Researcher: The surface this minibinder covers on its target, a bacterial mRNA interferase, runs from a helix bearing two phenylalanines, across strands, to loops that mix polar and nonpolar side chains.

The target sequence is: MVVKYTPKQKDIVYVDFNPTKGHEQKGYRPAVVISTDTFNKFTKMVIVCPITSNTKEFPTHYLLKETKQVTGSVLCEHIRSIDYEDRKVKFVEKMTDNDFSYVMSLLEACLSE

The 78-residue starting binder is: SEEELREIRRRLKERVAEIFEDMGAKFGGKEAEELAREYLDRLESMDDSVSMRELIRILMDFMREVVEILAEREEEES

Predicted complex (target, then binder):
């Protein structure tokens, strides 16, 4: 019997992105969970931002600084919902509070000015 | 550039709308479907100058309300 993983906020996971919406990224890719543990538990979904190895500077991309396994940039504008019961989701590492605070800052404030 | 920022906000708005649609469809029922429609209407009523911060705040408000609906469903089923 396989122990079922329930994603938590700040987890970096690999998840299979659904290709049904045109040019969206396909395949098994890393992403950071930004939704709260309570949201994830009640909805059986997660809100995530994908991570790409392409680290070209861009206003809404955050280059990860303190991760140990995943390298690359968080794509804050590519935020999306994922049904983690219907998809293969695998835990990799937890993002540090420092990296996560910058991701949340990009999501909440940095482009409003 | 200003054009780049406008495109980023447009893309984010589309992503947020998709999240609202996904949640309404997944949970169904009168409360969840009405909530999704209300938030989609709110999102559509915003002009093109809406900030990324405001889009994320609306998403967070939606997420909180969805949890409230689902928590109420569990209480009624027990």
């Amino acid at each position: 019997m396989v122990v079922k993983y329930t994603p938590k906020q700040k987890d970096i996971v690999y998840v299979d992105f659904n290709p049904t919406k045109g040019h969206e990224q396909k395949g098994y890719r890393p992403a950071v969970v930004i939704s709260t543990d309570t949201f994830n538990k009640f909805t059986k979904m997660v809100i995530v931002c994908p991570i790409t190895s392409n680290t070209k500077e861009f206003p809404t991309h955050y280059l990860l600084k303190e991760t140990k396994q995943v390298t690359g940039s968080v794509l804050c504008e590519h935020i999306r919902s994922i049904d983690y019961e219907d998809r293969k989701v695998k835990f990799v590492e937890k993002m540090t509070d420092n990296d996560f605070s910058y991701v949340m800052s990009l999501l909440e404030a940095c482009l409003s000015e | 550039s200003e054009e780049e920022l406008r495109e980023i906000r447009r893309r984010l708005k589309e992503r947020v709308a998709e999240i609202f649609e996904d949640m309404g469809a997944k949970f169904g029922g009168k409360e969840a479907e009405e909530l999704a429609r209300e938030y989609l209407d709110r999102l559509e009523s915003m002009d093109d100058s809406v900030s990324m911060r405001e889009l994320i705040r609306i998403l967070m408000d939606f997420m909180r309300e969805v949890v409230e609906i689902l928590a109420e469903r569990e209480e009624e089923e027990s």

Modeller: The binder meets that surface with helices 1 and 3. All the structures and binding effects we discuss are computed predictions rather than measurements. Each step is compared with the template, meaning the best design so far.

Researcher: Start with L5F and I19P in helix 1. Binder Leu5 has no steady target contact, while Ile19 rests against target Ile47, Arg80 and Ser81. What do these swaps do to complex formation?

Modeller: Complex formation is predicted to be disfavoured, and the binder can't be placed with confidence. Proline lacks the backbone NH that a helix needs, so it may distort this contact region, though L5F could contribute.

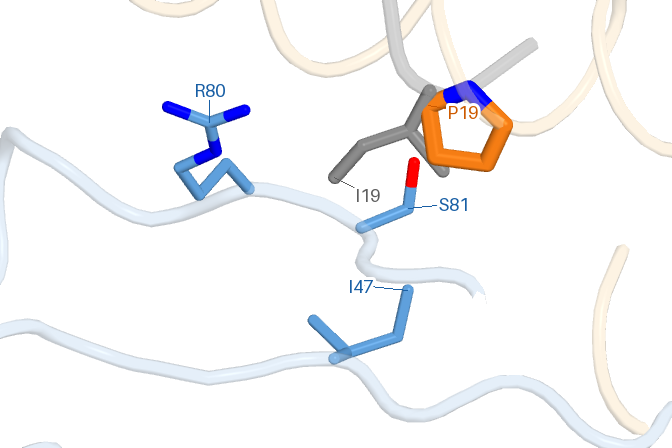
I19P is shown with the old side chain gray, the new one orange, and target Ile47, Arg80 and Ser81 blue. Here and below, any dashes link polar atoms that lie close in one sampled model; the text goes by what most predictions agree on, which may be fewer bonds.

Researcher: Binder Asp22 hydrogen-bonds to target Ser81, and binder Lys26 lies against target Met45 while forming a salt bridge with Asp83. Is the D22T and K26M variant the better binder?

Modeller: No, it is predicted worse, with no reliable bound arrangement. Methionine cannot keep the salt bridge and threonine may miss the hydrogen bond, so either loss could be responsible.

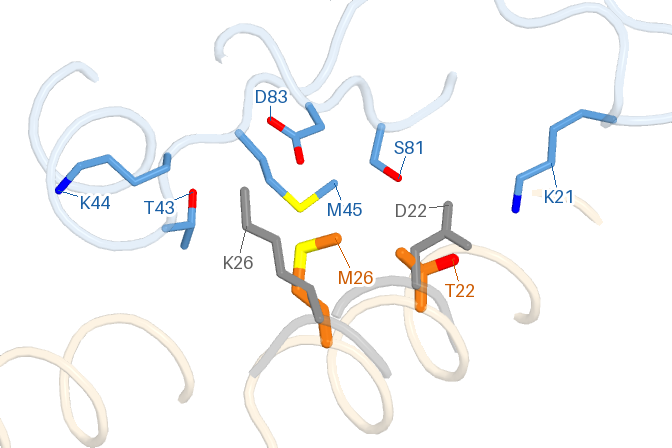
K26M and D22T are shown with target residues including Met45, Ser81 and Asp83.

Researcher: In helix 3, binder Leu70 sits against target Phe42 and Thr43. Tell me plainly whether L70K helps or harms binding.

Modeller: It harms predicted binding. The lysine still reaches target Phe42 but loses Thr43. Branched, nonpolar leucine probably fits this patch better than a flexible chain whose charged tip needs water.

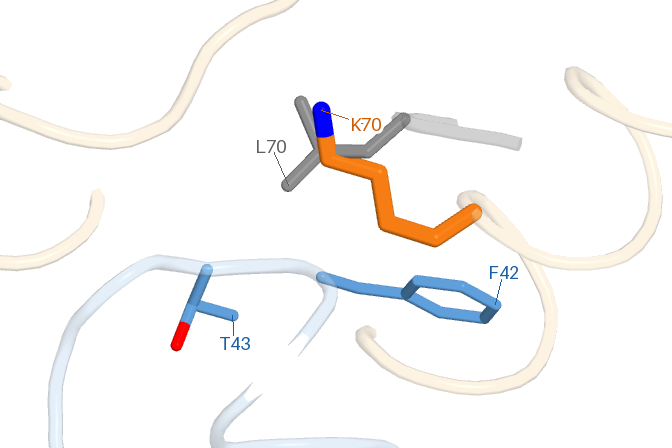
L70K is shown with target Phe42 and Thr43.

Researcher: Binder Arg9 makes no lasting contact, whereas Lys26 meets target Met45 and Asp83. Does R9K with K26E weaken or strengthen the association?

Modeller: It is predicted to weaken it, leaving the binder's placement uncertain. R9K preserves charge, so the likelier cause is a negative glutamate near target Asp83, turning attraction into repulsion.

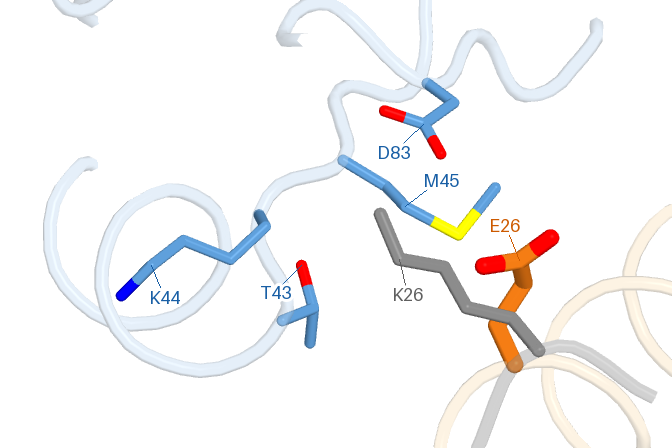
K26E is shown with target Thr43, Lys44, Met45 and Asp83.

Researcher: Binder Ala71, in helix 3, touches target Phe42. How does A71K alter recognition of the target?

Modeller: Predicted recognition improves, and A71K enters the template. The lysine also contacts Phe42, perhaps laying its longer hydrocarbon stem along the ring with its charge left in water. The same amino acid thus fares differently at neighbouring positions, which point different ways around a helix.

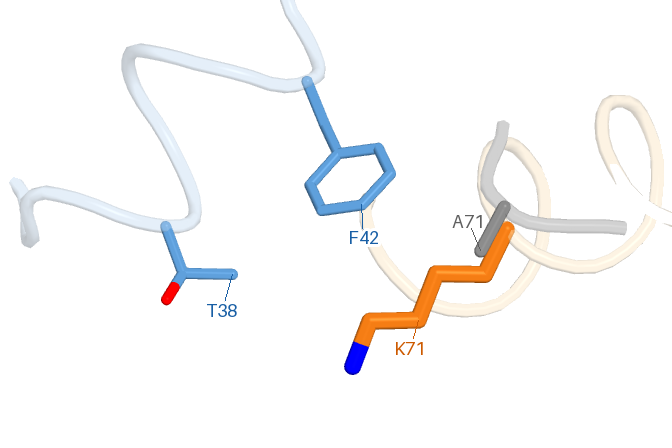
A71K is shown with target Thr38 and Phe42.

Researcher: Take K26L with E74A. Binder Lys26 engages target Met45 and Asp83, while binder Glu74 only grazes target Phe42. Is this worth synthesizing for tighter binding?

Modeller: No, it is predicted to bind far worse, and no dependable pose emerges. Leucine is nonpolar like lysine's stem but cannot pair with Asp83. That suggests the charge matters, although E74A may share the blame.

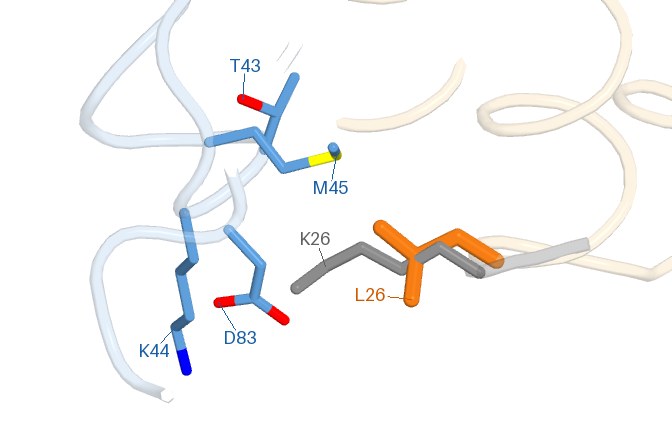
K26L is shown with target Thr43, Lys44, Met45 and Asp83.

Researcher: Binder Met23 nestles against target Phe39 and Met45, and binder Leu70 against target Phe42 and Thr43. Predict the effect of M23D with L70M on complex formation.

Modeller: It is predicted to be strongly disfavoured. Asp23 keeps target Met45, loses Phe39 and hydrogen-bonds to Ser81, while binder Asp22 loses its own bond to that serine. Met70 keeps only target Phe42, and binder Val67 gains target Thr38. Pulling a carboxylate out of water into a greasy patch is probably costly, though the swaps aren't separated.

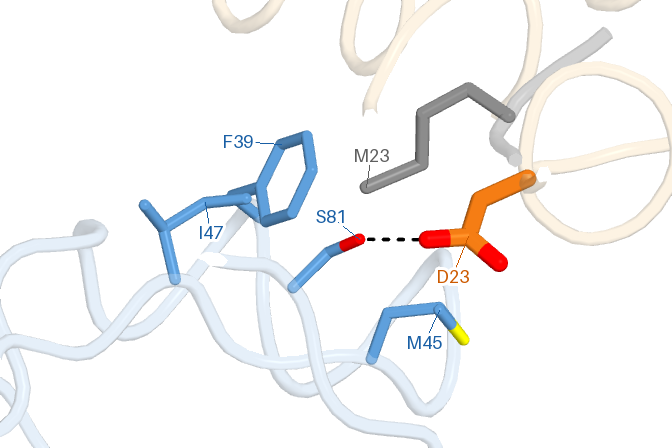
M23D is shown with target Phe39, Met45, Ile47 and Ser81.

Researcher: Now consider R15N with M23L. Binder Arg15 touches target Ile79 and forms a salt bridge with Glu24, and binder Met23 meets target Phe39 and Met45. Is this the better binder?

Modeller: Yes, it is predicted better, and both swaps join the template. Asn15 gives up the salt bridge but keeps target Ile79 and hydrogen-bonds to the backbone of Glu77. Leu23 adds target Thr43 to Phe39 and Met45, and binder Ile19 gains target Ile79. The shorter side chains may let helix 1 settle more snugly, but neither can be credited alone.

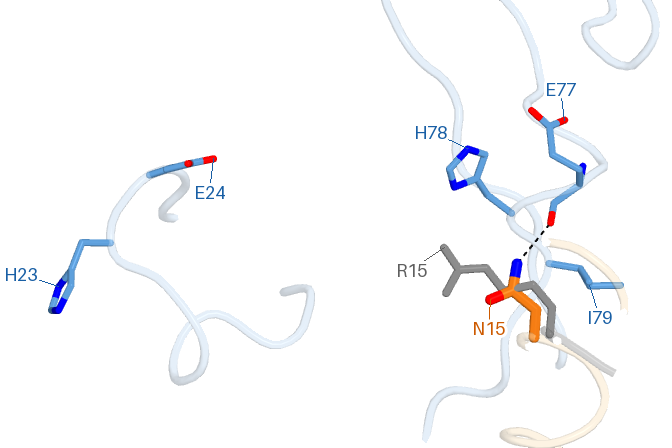
R15N is shown with target His23, Glu24, Glu77, His78 and Ile79.

Researcher: Binder Ile56, in helix 3, leans on target Leu107. Does I56F help or harm?

Modeller: Neither, really: predicted binding is about the same, so the template keeps isoleucine. The ring reaches target Met104 and Glu108 as well as Leu107, but the wider contact brings no evident benefit.

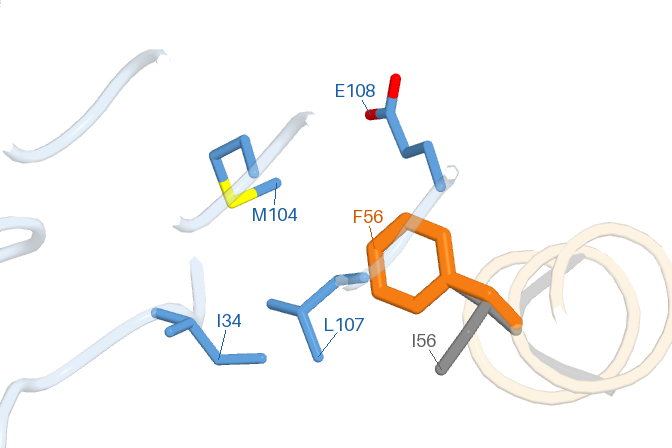
I56F is shown with target Ile34, Met104, Leu107 and Glu108.

Researcher: Binder Leu23 contacts target Phe39, Thr43 and Met45. Does L23A weaken or strengthen the association?

Modeller: It is predicted to do neither, and leucine stays. Alanine only brushes Met45, but binder Lys26 gains target Lys44 and binder Phe27 gains target Met45. Those neighbours may compensate for the missing bulk.

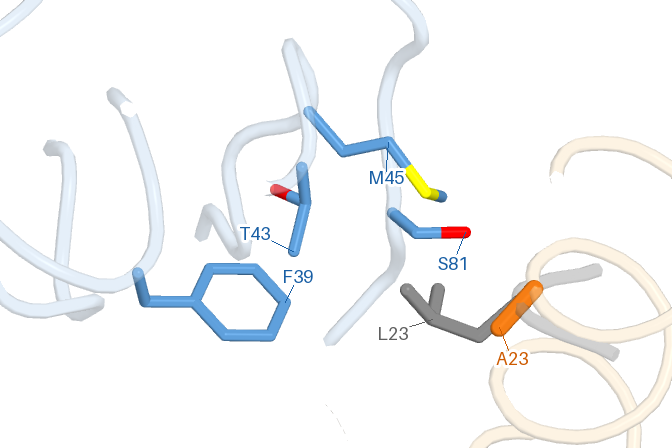
L23A is shown with target Phe39, Thr43, Met45 and Ser81.

Researcher: Binder Glu4, early in helix 1, scarcely reaches target Phe58. How does E4K alter recognition?

Modeller: Predicted recognition is essentially unchanged, so Glu4 stays. The lysine lies along target Phe58 and Pro59. This end of the interface may be exposed enough to accept either charge.

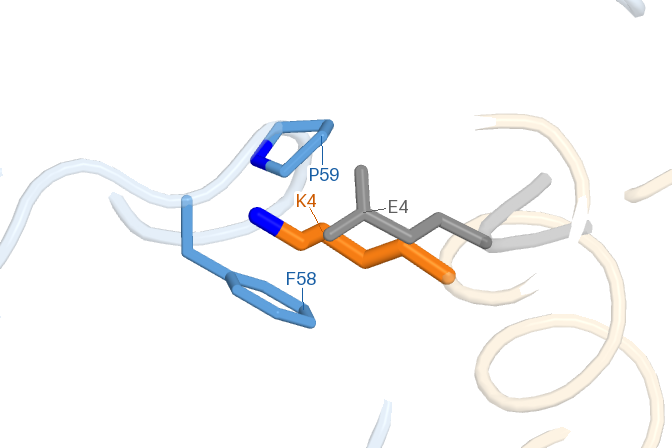
E4K is shown with target Phe58 and Pro59.

Researcher: Binder Arg11 rests on target Glu77 and His78, and binder Phe27 on target Thr43. Is R11Q with F27M worth making if I want tighter binding?

Modeller: Yes, likely worth it: predicted binding improves, and the template takes both. Gln11 hydrogen-bonds to target His78, while Met27 has no steady contact. A neutral amide may suit that loop, or removing the bulky ring may ease the fit; this step can't distinguish the two.

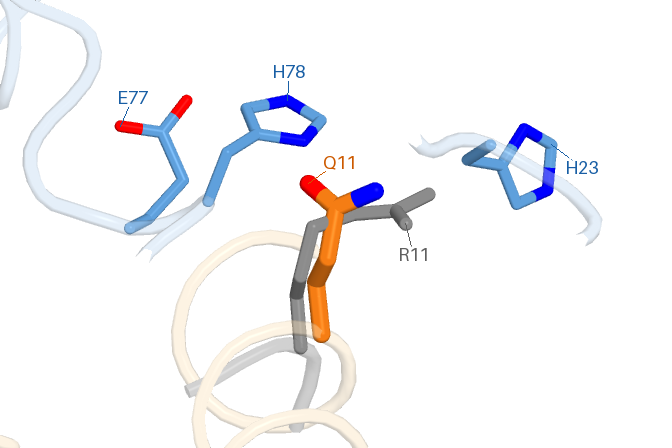
R11Q is shown with target His23, Glu77 and His78.

Researcher: Binder Leu5 now grazes target Leu111, and binder Ile19 sits among target Ile47, Ile79, Arg80 and Ser81. What do you predict for complex formation with L5V and I19F?

Modeller: It is predicted to be strongly disfavoured. Val5 makes no lasting contact, and Phe19 keeps target Ile47 and Ser81 but trades Ile79 and Arg80 for Phe39. Binder Asn15 and Asp22 lose their hydrogen bonds, and Lys26 no longer rests against target Asp83. Losses spread along the helix suggest that the larger ring displaces it, though L5V isn't excluded.

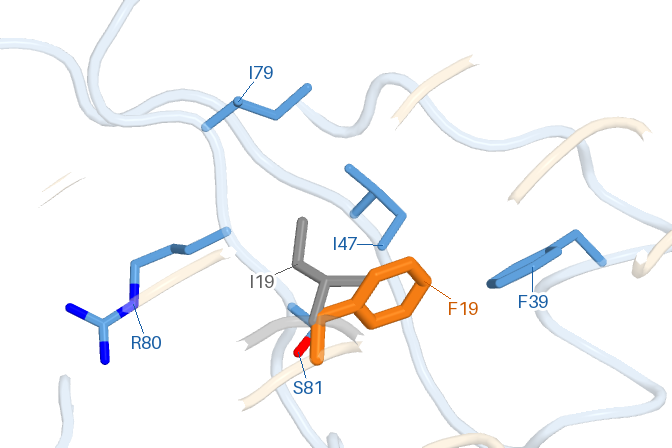
I19F is shown with target Phe39, Ile47, Ile79, Arg80 and Ser81.

Researcher: In helix 3, binder Met63 contacts target Ser35, Phe39 and Ile47, while binder Val66 skims target Phe39 and Thr43. Does M63A with V66L make the better binder?

Modeller: No, it is predicted comparable, and the template stands. Ala63 retains only Phe39, Leu66 skims the same pair, and binder Met27 picks up target Thr43. The long methionine appears dispensable, at least alongside V66L.

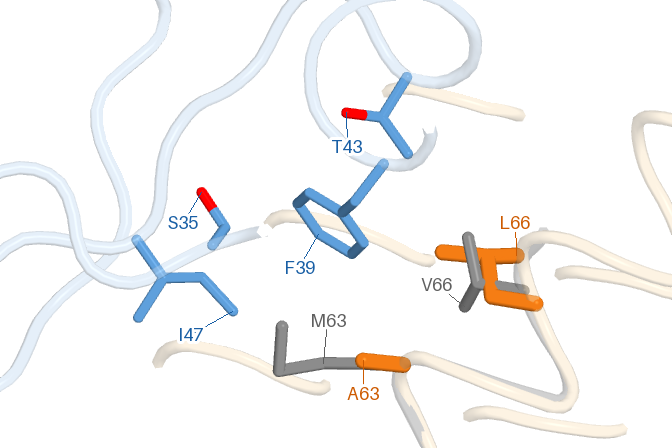
M63A and V66L are shown with target Ser35, Phe39, Thr43 and Ile47.

Researcher: Binder Ile19 meets target Ile47, Ile79, Arg80 and Ser81, and binder Lys71 meets target Phe42. Plainly, does I19N with K71I help or harm?

Modeller: It greatly harms predicted binding, and no trustworthy placement results. Asparagine is near isoleucine in size but polar, probably a poor partner for the target's isoleucines. Losing the previously helpful Lys71 may add to the cost.

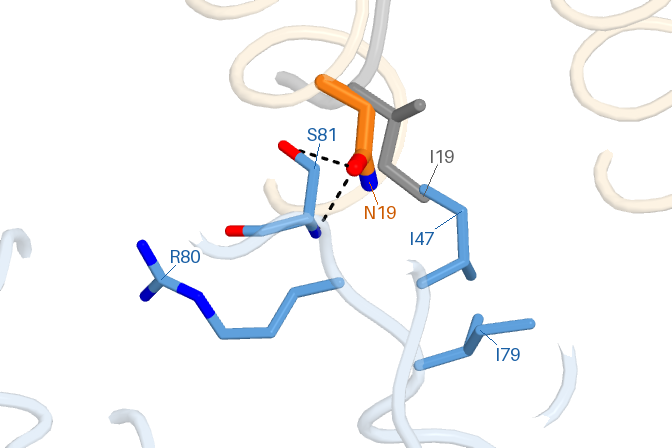
I19N is shown with target Ile47, Ile79, Arg80 and Ser81.

Researcher: Binder Gln11 hydrogen-bonds to target His78, while binder Asn15 bonds to the target's Glu77 backbone and touches Ile79. Does Q11D with N15L weaken or strengthen the association?

Modeller: It is predicted to weaken it sharply. Asp11 has no steady contact and Leu15 simply rests on target His78, so both hydrogen bonds are gone. Aspartate may be too short or be repelled by target Glu77, and leucine's side chain cannot hydrogen-bond.

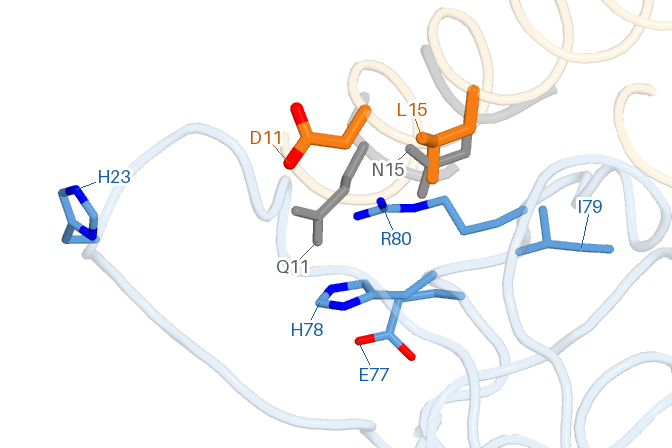
N15L and Q11D are shown with target residues including Glu77, His78 and Ile79.

Researcher: Binder Leu59, in helix 3, makes glancing contact with target Ile79. How does L59F alter recognition?

Modeller: Predicted recognition becomes far worse, even though the ring sits against target Ile47 and Ile79. The contacts don't explain this; crowding is one possibility.

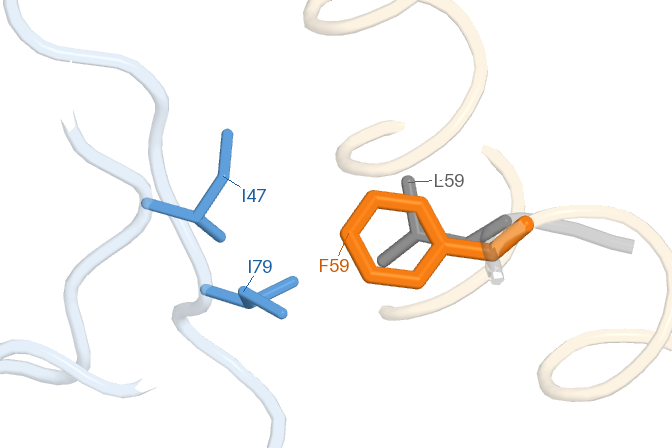
L59F is shown with target Ile47 and Ile79.

Researcher: Which design is best overall?

Modeller: The template carrying R11Q, R15N, M23L, F27M and A71K. It is predicted to bind far better than the start, with a confidently modelled interface.

Its sequence is: SEEELREIRRQLKENVAEIFEDLGAKMGGKEAEELAREYLDRLESMDDSVSMRELIRILMDFMREVVEILKEREEEES

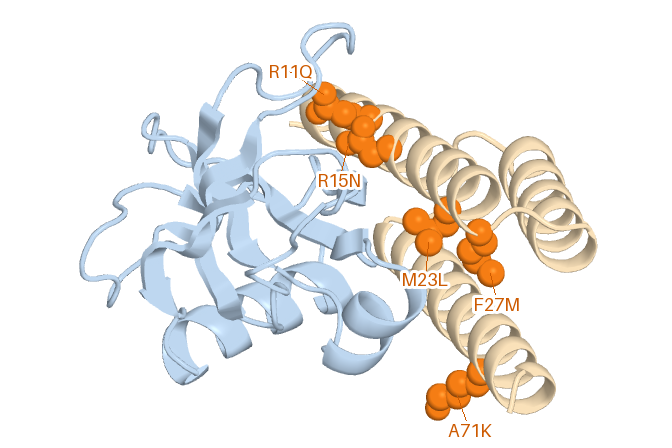
The final complex is shown with the target pale blue, the binder pale orange and the side chains that differ from the start as orange spheres.

Researcher: What does this target want from a binder?

Modeller: Along binder helix 1, the predictions favour neutral amides at 11 and 15, hydrogen-bonding to target His78 and the Glu77 backbone, followed by isoleucine at 19 against target Ile47 and Ile79. They favour keeping binder Asp22 for target Ser81, and a positive Lys26, which in the final model pairs with target Asp83 and Glu85. These preferences come from paired swaps, so each is an inference. Binder position 23 appears to want a nonpolar residue, though even alanine serves.

On helix 3, they favour Leu70 and Lys71 against target Phe42, with leucine retained at 59. Binder positions 4, 56, 63 and 66 tolerate the swaps tried. The predictions argue against lysine at 70 and phenylalanine at 59 and, less directly, against proline, phenylalanine or asparagine at 19, aspartate at 23, losing the charge at 26 or reversing it, and giving up the hydrogen bonds from 11 and 15 together.